The site on YwgB, a putative HTH-type transcriptional regulator from Bacillus subtilis, posed a problem of mixed chemistry. Its loops presented proline, valine and leucine side chains among exposed backbone groups, while the neighbouring helices carried arginine and several acidic residues. A nanobody had to cover the nonpolar patches without leaving the polar groups beside them short of partners. All structures and effects on binding described here were computed, and however reasonable they look, none was measured.

Target sequence: MKMKSGMEQAVSVLLLLSRLPVQASLTSEAISQRLRVSPSYLKKLMRTLVQAGLAESLPGTKGGFTLTKPLADITLYDVYQAVEGRGSMYQGKGLLQSVFEGESHCVLETVMAEIEDKWSNLMREESLQHVMDRVGELYDLEKIDDWVIKQVKGQL

Starting nanobody (VHH): QLQLVESGGGLVQAGGSLRLSCTASGSTYAMGWFRQGPGKEREFVAVIMLGGGNTYYVDSVKGRFTISRDNAKNTLYLQMNSLKSEDTAVYYCAAGPYASVTDTYWGKGTRVTVSS

Predicted complex (target, then binder):
Amino acid sequence: MKMKSGMEQAVSVLLLLSRLPVQASLTSEAISQRLRVSPSYLKKLMRTLVQAGLAESLPGTKGGFTLTKPLADITLYDVYQAVEGRGSMYQGKGLLQSVFEGESHCVLETVMAEIEDKWSNLMREESLQHVMDRVGELYDLEKIDDWVIKQVKGQL
Amino acid sequence: QLQLVESGGGLVQAGGSLRLSCTASGSTYAMGWFRQGPGKEREFVAVIMLGGGNTYYVDSVKGRFTISRDNAKNTLYLQMNSLKSEDTAVYYCAAGPYASVTDTYWGKGTRVTVSS
Repeated sequence: MKMKSGMEQAVSVLLLLSRLPVQASLTSEAISQRLRVSPSYLKKLMRTLVQAGLAESLPGTKGGFTLTKPLADITLYDVYQAVEGRGSMYQGKGLLQSVFEGESHCVLETVMAEIEDKWSNLMREESLQHVMDRVGELYDLEKIDDWVIKQVKGQL
Repeated sequence: QLQLVESGGGLVQAGGSLRLSCTASGSTYAMGWFRQGPGKEREFVAVIMLGGGNTYYVDSVKGRFTISRDNAKNTLYLQMNSLKSEDTAVYYCAAGPYASVTDTYWGKGTRVTVSS
């Protein structure tokens, strides 16, 4: 299974937003600069996350983005659904049914649906809080927290 | 709904110490202290970050104030040492279940007066 770069970028944005102190938001400019992506790409990504209910856009002169819920309440499946869409991974053409002259729908379609269910359930079991905990074990969060504070100091 | 109750304010002479407490009615993600002096806008004082305790302070209190929390008691503390008259303010606890501007809860405040 190969996930596209949009999944990693969405997870990274949500983890970055989780480092905000109370009463602060990050602007799209700050986020795009940190992720090293174009402003236009980031606008589309943030729209996707807002439409999925994972991020919130705040209006006003110091507008920006925040989370809508704790990382513990966001799963990898929630992010996958927001970024990659809702389509099935597999669409069968009914070839096995045709070859074996069966009356039921494609057997391979049934097997692949069962596999997709198991994969989806594994992703539902992985919260972004678990991902953040692993990040904290491997990386020095002080540097990202210092950067976040510099971005939002004028809001505090 | 999350409720925050501050305590520990009072009258103290310059150079003295006070310890503020803020007890939350439930689990919180992030907590911080803000203050509002007479005739001034509310300002940031200190925050403790989720995940064990990176702390940040406004420059004017660095080295004198220490923020900490007791997760078992859902209680945030602000130890204030070497108090100055400019520290006179109402001190507010702020908290939320996640990083948000719109879902931040505030306490009623506790008054600190530093006499010269």

Residues were numbered sequentially along each chain, not by an antibody scheme. In the starting model, the binder's Y29, F34, V47, M49, A99, V101, T104 and W106 surrounded the target stretch from S18 to Q23. Binder Y98 lay along the target's L67 to P70, and binder N54 and Y56 met the helix bearing D145, D146 and I149. Each candidate was made from the reference, meaning the best design up to that point, and compared with it. The starting nanobody was the first reference.

## Candidate 1: V47F/Y56F

V47F/Y56F was a far poorer predicted binder and was set aside. In the reference, V47 rested against the target's P21, while Y56 covered D145, D146 and I149 and hydrogen-bonded to both the side chain and backbone of D146. The mutant could not be placed reliably on the target. Phenylalanine may have crowded the proline at one position, and it lacked tyrosine's hydroxyl at the other, but the two effects could not be separated.

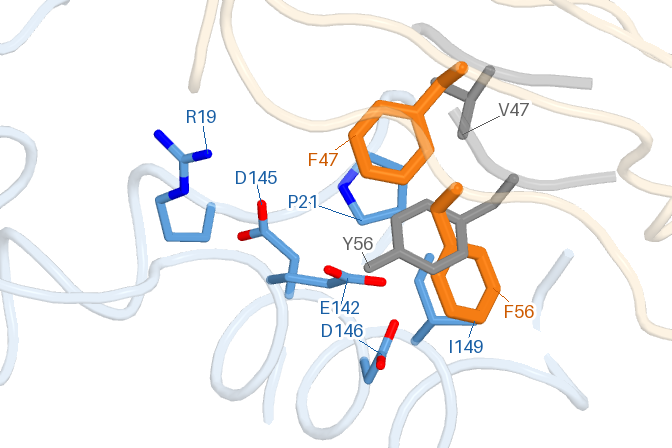
V47F and Y56F near R19, P21, E142, D145, D146 and I149, with old side chains in gray, new ones in orange and target residues in blue. Throughout, dashed lines are the polar contacts of just the one model drawn; the text goes by what most predictions agree on, which may be fewer bonds.

## Candidate 2: N54S

With N54S, predicted binding was essentially unchanged, and the reference stayed. Asparagine had hydrogen-bonded to the target's D145, which the shorter serine only touched. Binder M49 moved from the target's R19 to D145, and binder Y29 and T102 lost their hydrogen bonds to S18 and E56. The contacts did not explain why these losses cost so little.

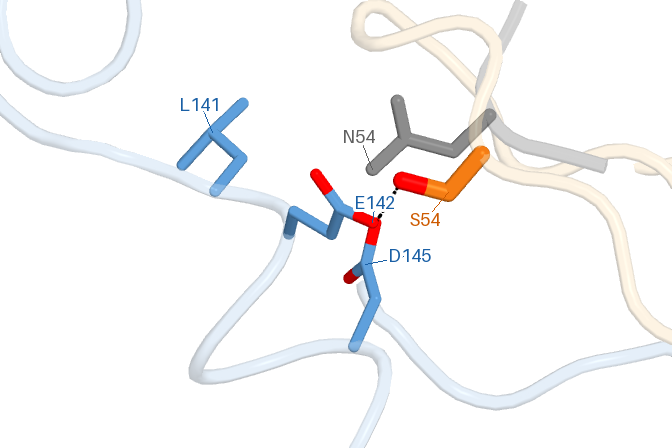
N54S beside the target's L141, E142 and D145.

## Candidate 3: V47F/Y98W

V47F/Y98W was expected to be a much weaker binder and was not kept. V47 had contacted the target's P21, and Y98 had lain across L67 to P70 with a hydrogen bond to the T68 backbone. No dependable binding mode remained. A second large drop involving V47F cast suspicion on bulk at that position, although tryptophan's larger ring and missing hydroxyl could also have been responsible.

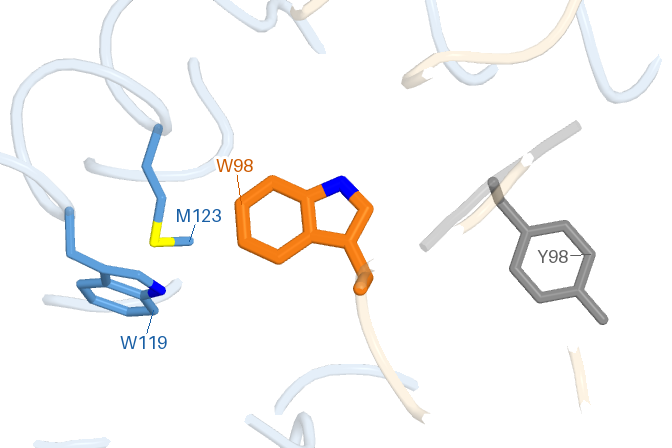
Y98W with the target's W119 and M123, the old binder overlaid on the new pose.

## Candidate 4: P97R/A99Y

The pair P97R/A99Y gave a far poorer predicted binder and was dropped. P97 had only grazed the target's P70, whereas the methyl group of A99 sat against S18 and L20. The mutant's position was too uncertain to assign contacts. Tyrosine may not have fitted the alanine's space, and replacing proline may have loosened the binder's third hypervariable loop, CDR3.

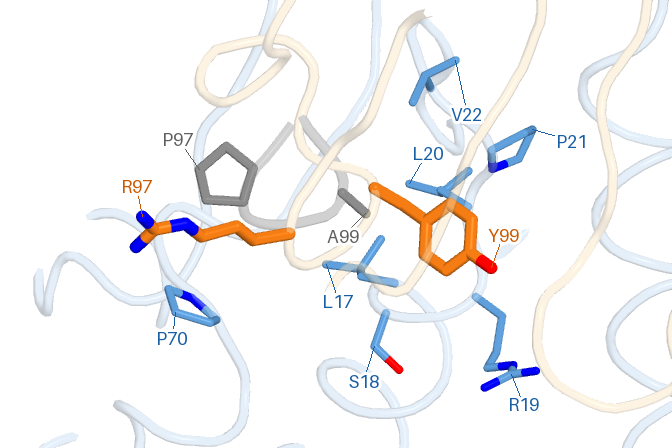
P97R and A99Y near the target's L17 to V22 and P70.

## Candidate 5: Y29T/S100H

Y29T/S100H was expected to bind much more weakly, so the reference stood. Y29 had leaned on the target's S18 and hydrogen-bonded to its backbone, while S100 lightly brushed Q23, T66 and L67. The new complex was not modelled with confidence. Threonine probably could not match tyrosine's reach, and histidine added bulk within CDR3; either might have mattered.

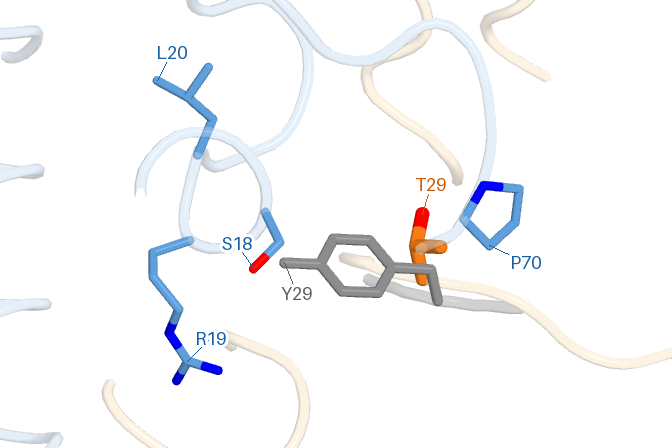
Y29T with the target's S18, R19, L20 and P70.

## Candidate 6: V101H

V101H alone made a far poorer predicted binder and was rejected. Valine had nestled against the target's Q23, A24 and L58, with its backbone hydrogen-bonded to Q23. With histidine, no reliable arrangement emerged. A larger, polar ring plausibly suited this partly aliphatic patch less well than a compact hydrocarbon did.

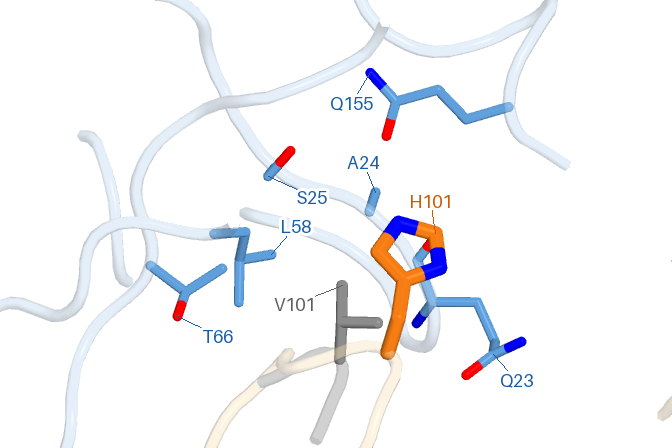
V101H among the target's Q23, A24, S25, L58, T66 and Q155.

## Candidate 7: S100L

S100L was expected to be a weaker binder and was not carried forward. Where serine had scarcely met the target, leucine contacted E56 and hydrogen-bonded to it through its own backbone. Binder Y98 gained backbone hydrogen bonds with the target's T68 and K69 but stopped packing against T68. Binder V101 lost its packing against Q23, and Y29 its bond to S18. Accommodating leucine seemed to disturb the neighbours more than its new contacts repaid.

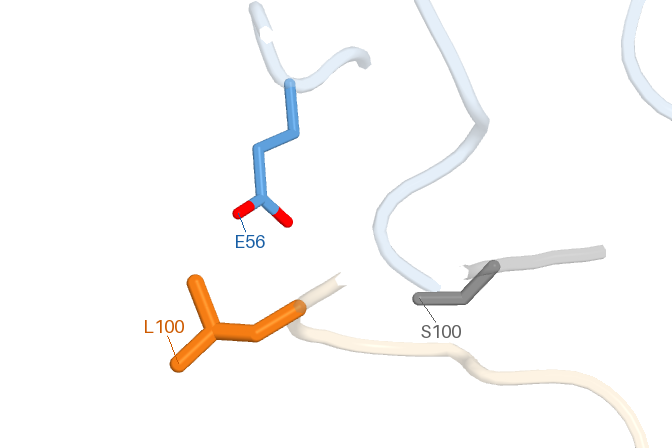
S100L next to the target's E56, with the old binder superposed on the new pose.

## Candidate 8: T104L

A much poorer predicted binder resulted from T104L, which was discarded. Threonine had both touched and hydrogen-bonded to the target's Q23, and the leucine variant had no trustworthy placement. Leucine offered the glutamine no polar partner and took up more room, either of which could account for the drop.

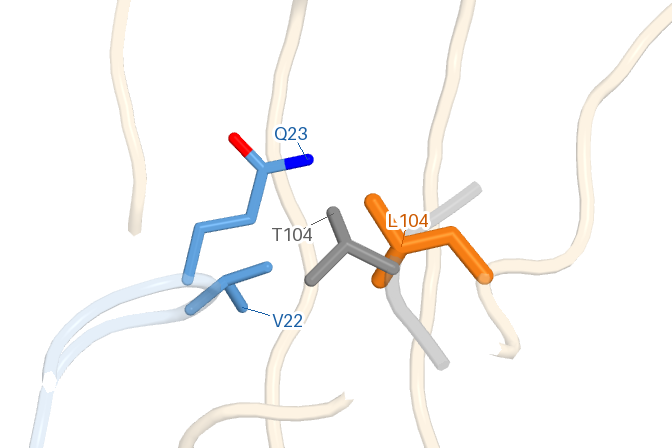
T104L beside the target's V22 and Q23.

## Candidate 9: A30I

A30I was expected to be a far weaker binder, leaving the reference unchanged. Alanine had made only glancing contact with the target's V22, and the model could not settle on a complex with isoleucine. Sparse contact apparently did not mean that there was room for a branched, nonpolar side chain beside this target loop.

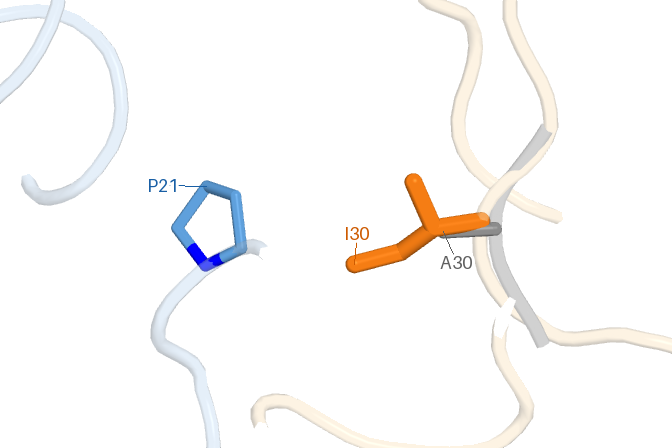
A30I near the target's P21, with the old binder overlaid on the new pose.

## Candidate 10: A94W

The A94W variant was a far poorer predicted binder and went no further. A94, at the base of CDR3, had just reached the target's V22. No credible pose was obtained with tryptophan, whose indole may have blocked the approach of the target loop or disturbed the nanobody's own packing.

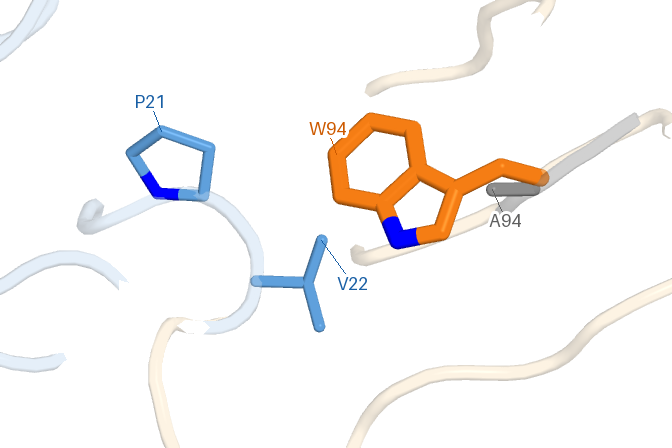
A94W by the target's P21 and V22, with the old binder superposed on the new pose.

## Candidate 11: S100M

With S100M, the nanobody was expected to bind far more weakly, and serine was retained. Its faint contacts with the target's Q23, T66 and L67 gave way to an undefined binding mode. Together with S100L, this suggested that position 100 needed a small or polar residue, perhaps to preserve the shape of CDR3.

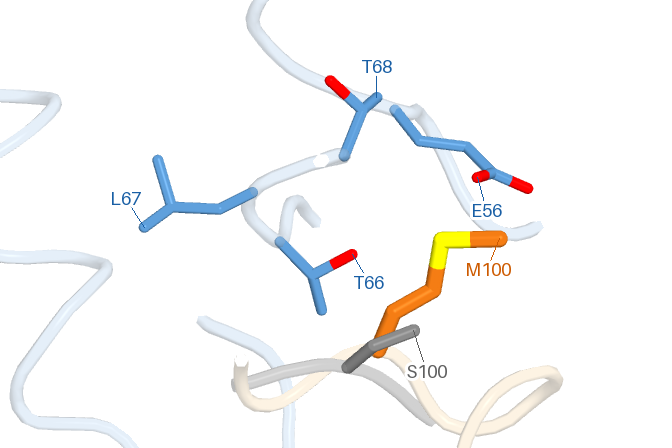
S100M with the target's E56, T66, L67 and T68.

## Candidate 12: A30N/N54S

A30N/N54S was a better predicted binder and became the reference. Unlike the nearly detached alanine, N30 lay against the target's P21 and hydrogen-bonded to the L20 backbone. S54 gave up the bond to D145 and only skimmed E142 and D145. Since N54S alone had been neutral, A30N was the likely source of the gain. The contrast with similarly sized isoleucine suggested that the target's backbone here called for a polar partner.

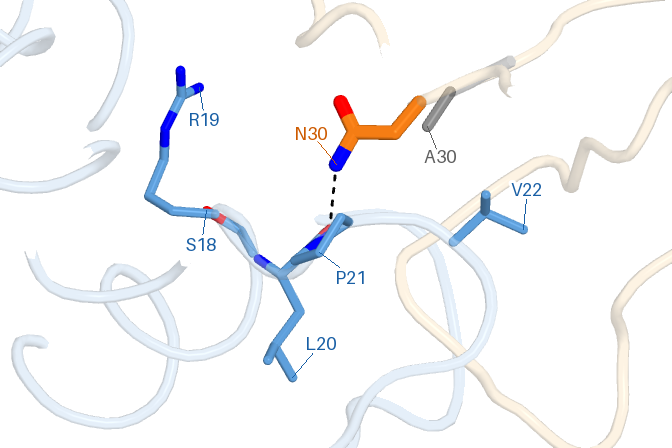
A30N alongside the target's S18 to V22.

## Candidate 13: S54N

The reversion S54N was expected to be a slightly stronger binder and was adopted. Asparagine regained the hydrogen bond to the target's D145 and also contacted E142, probably through its extra reach. Binder D59 formed a salt bridge with the target's K153, although N30 lost its packing against P21. This reference differed from the start only by A30N, which isolated that mutation's predicted benefit.

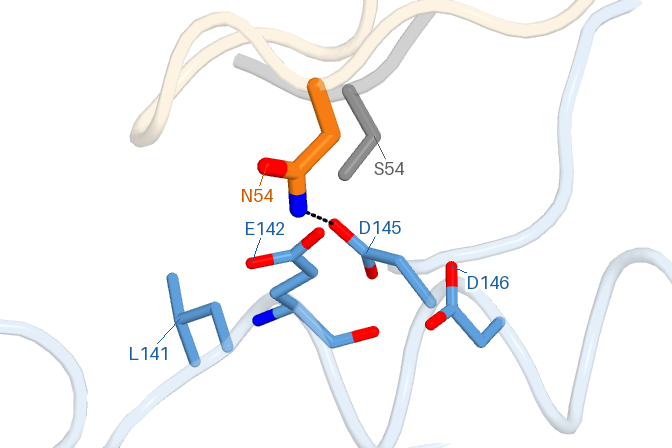
S54N near the target's L141, E142, D145 and D146.

## Candidate 14: M49Y

M49Y produced a better predicted binder, which took over as the reference. Methionine had simply rested on the target's R19. Tyrosine kept that contact, hydrogen-bonded to the R19 backbone and reached D145, so its rigid ring plausibly tied two parts of the site together.

The nanobody also shifted on the target. Its Y29 left S18 for P70, its F34 gained L156 and its F44 gained I149, while the L50 backbone lost a hydrogen bond to R19. Some of the benefit may have come from this reseating.

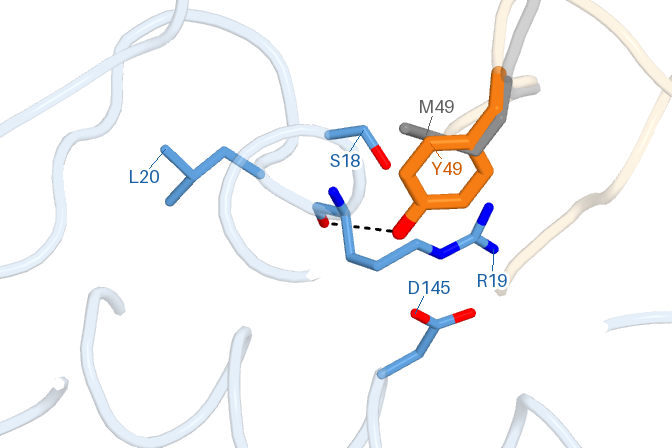
M49Y with the target's S18, R19, L20 and D145, the old binder overlaid on the new pose.

## Candidate 15: Y49F/L50T

Y49F/L50T was about as good a predicted binder as the reference and did not replace it. F49 lost the bond to the target's R19 backbone but contacted R19, D145 and I149. L50 had touched the target's P70, whereas T50 hydrogen-bonded to R19 through side chain and backbone. The pose moved again, returning binder Y29 to S18. Either the ring at 49 mattered more than its hydroxyl, or threonine compensated for the lost bond.

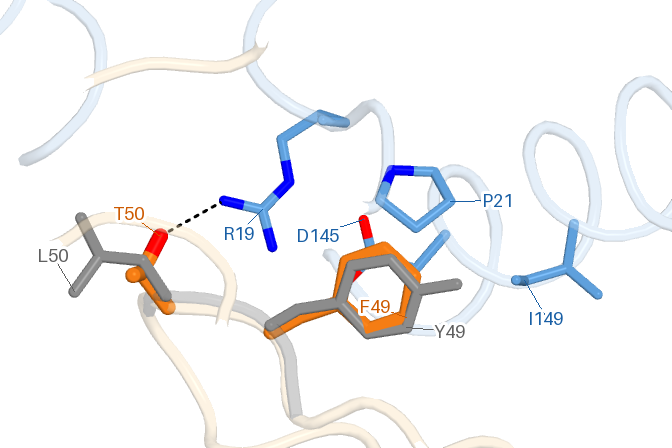
Y49F and L50T near the target's R19, P21, D145 and I149, with the old binder superposed on the new pose.

## Candidate 16: N54S

In the A30N/M49Y background, N54S was expected to be a slightly stronger binder and became the reference. N54 had by now lost its bond to the target's D145 and hardly reached R19 and L141, whereas serine hydrogen-bonded to R19. Serine had earlier been neutral or slightly unfavorable here, so the preference seemed to depend on which partner the pose brought within reach.

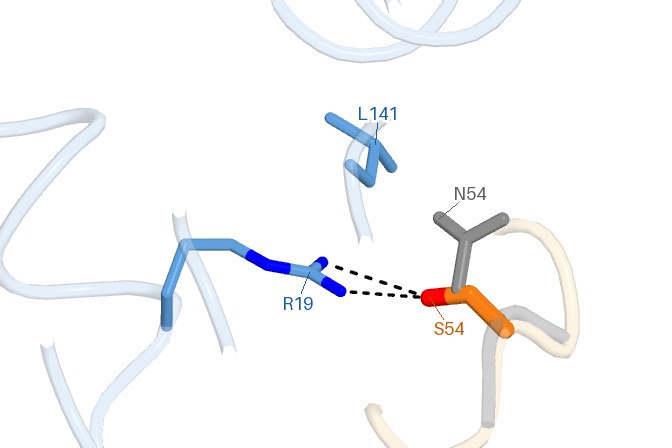
N54S beside the target's R19 and L141.

## Candidate 17: V101S/T102Y

V101S/T102Y was a much poorer predicted binder and was not retained. In this reference, V101 lay along the target's L67 to P70, where binder Y98 had originally been, and T102 touched E56. The mutant could not be positioned with any certainty. Serine removed nonpolar surface and tyrosine added considerable bulk, but neither was tested alone.

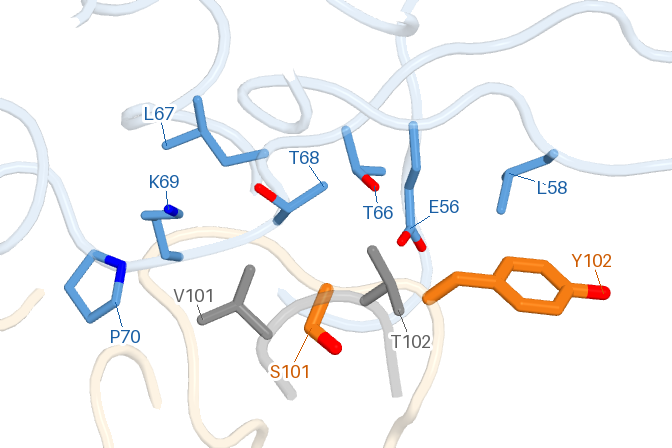
V101S and T102Y with the target's E56, L58 and T66 to P70.

## Candidate 18: Y49M/V101I

Weaker binding was expected of Y49M/V101I, and the reference held. M49 contacted the target's R19, L20 and P21 but lacked tyrosine's bond to the R19 backbone and its contact with D145. Residue 101 moved from the target's L67 to P70 stretch back to Q23, A24 and L58, and binder F34 and F44 lost L156 and I149, respectively. This resembled the starting pose, consistent with Y49 supporting the shifted one, though V101I may have contributed.

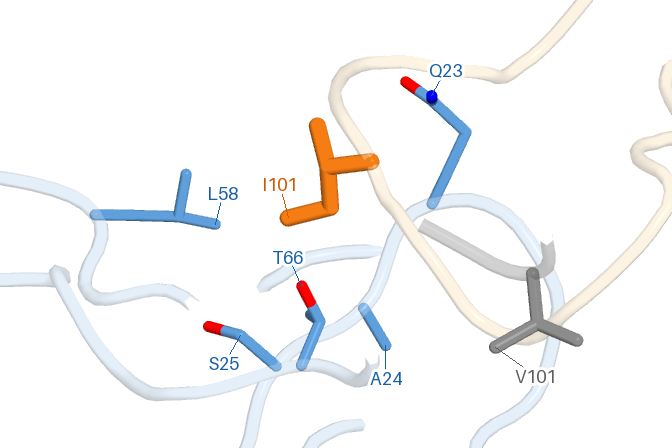
V101I among the target's Q23, A24, S25, L58 and T66, with the old binder overlaid on the new pose.

## Candidate 19: Y56I/Y98H

Y56I/Y98H was expected to be a far weaker binder and was set aside. Y56 had covered the target's D145, D146 and I149 with a hydrogen bond to D146, and Y98 had covered P70 and D73 with a hydrogen bond to D73. No convincing complex remained. Each tyrosine had combined a broad ring with a donor for aspartate, which isoleucine could not supply and the shorter histidine may not have reproduced.

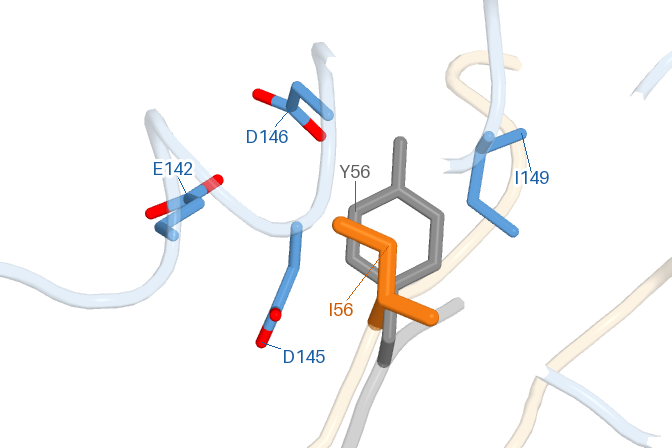
Y56I facing the target's E142, D145, D146 and I149.

## The resulting design

Candidate 16, carrying A30N/M49Y/N54S, was the best overall. It was a far better predicted binder than the start, and its interface was modelled with confidence.

Final sequence: QLQLVESGGGLVQAGGSLRLSCTASGSTYNMGWFRQGPGKEREFVAVIYLGGGSTYYVDSVKGRFTISRDNAKNTLYLQMNSLKSEDTAVYYCAAGPYASVTDTYWGKGTRVTVSS

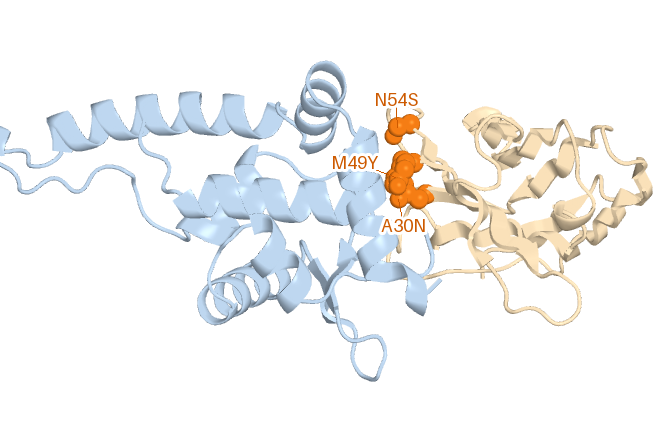
The whole final complex, with the target in pale blue, the binder in pale orange and the side chains that differ from the start as orange spheres.

## What the target wanted from a binder

The predictions favored polar partners for the target's backbone at R19 and L20, supplied by asparagine at binder position 30 and tyrosine at 49. The ring at 49 also spanned R19 and D145, and phenylalanine served about equally when accompanied by L50T. Position 54 made a smaller difference and suited a short hydrogen-bonding residue matched to the pose, which was serine alongside Y49.

Around these, the favored design kept tyrosines at 56 and 98 facing the target's D146 and D73, a compact nonpolar valine at 101, and T104 and W106 against the target's Q23. Small V47 and A94 accommodated the target's P21 and V22, while F34 and F44 covered nonpolar surface at V22, I149 and L156.

The predictions argued against isoleucine at 30, tryptophan at 94, long nonpolar side chains at 100, histidine at 101 and leucine at 104. Enlarging V47, P97, A99 or T102, or replacing Y29, Y56 or Y98, also looked unfavorable, although that evidence came only from paired mutations. At the lightly contacting positions 30, 94 and 100, added hydrophobic bulk consistently weakened predicted binding, whereas a polar group able to reach the target's backbone from position 30 strengthened it.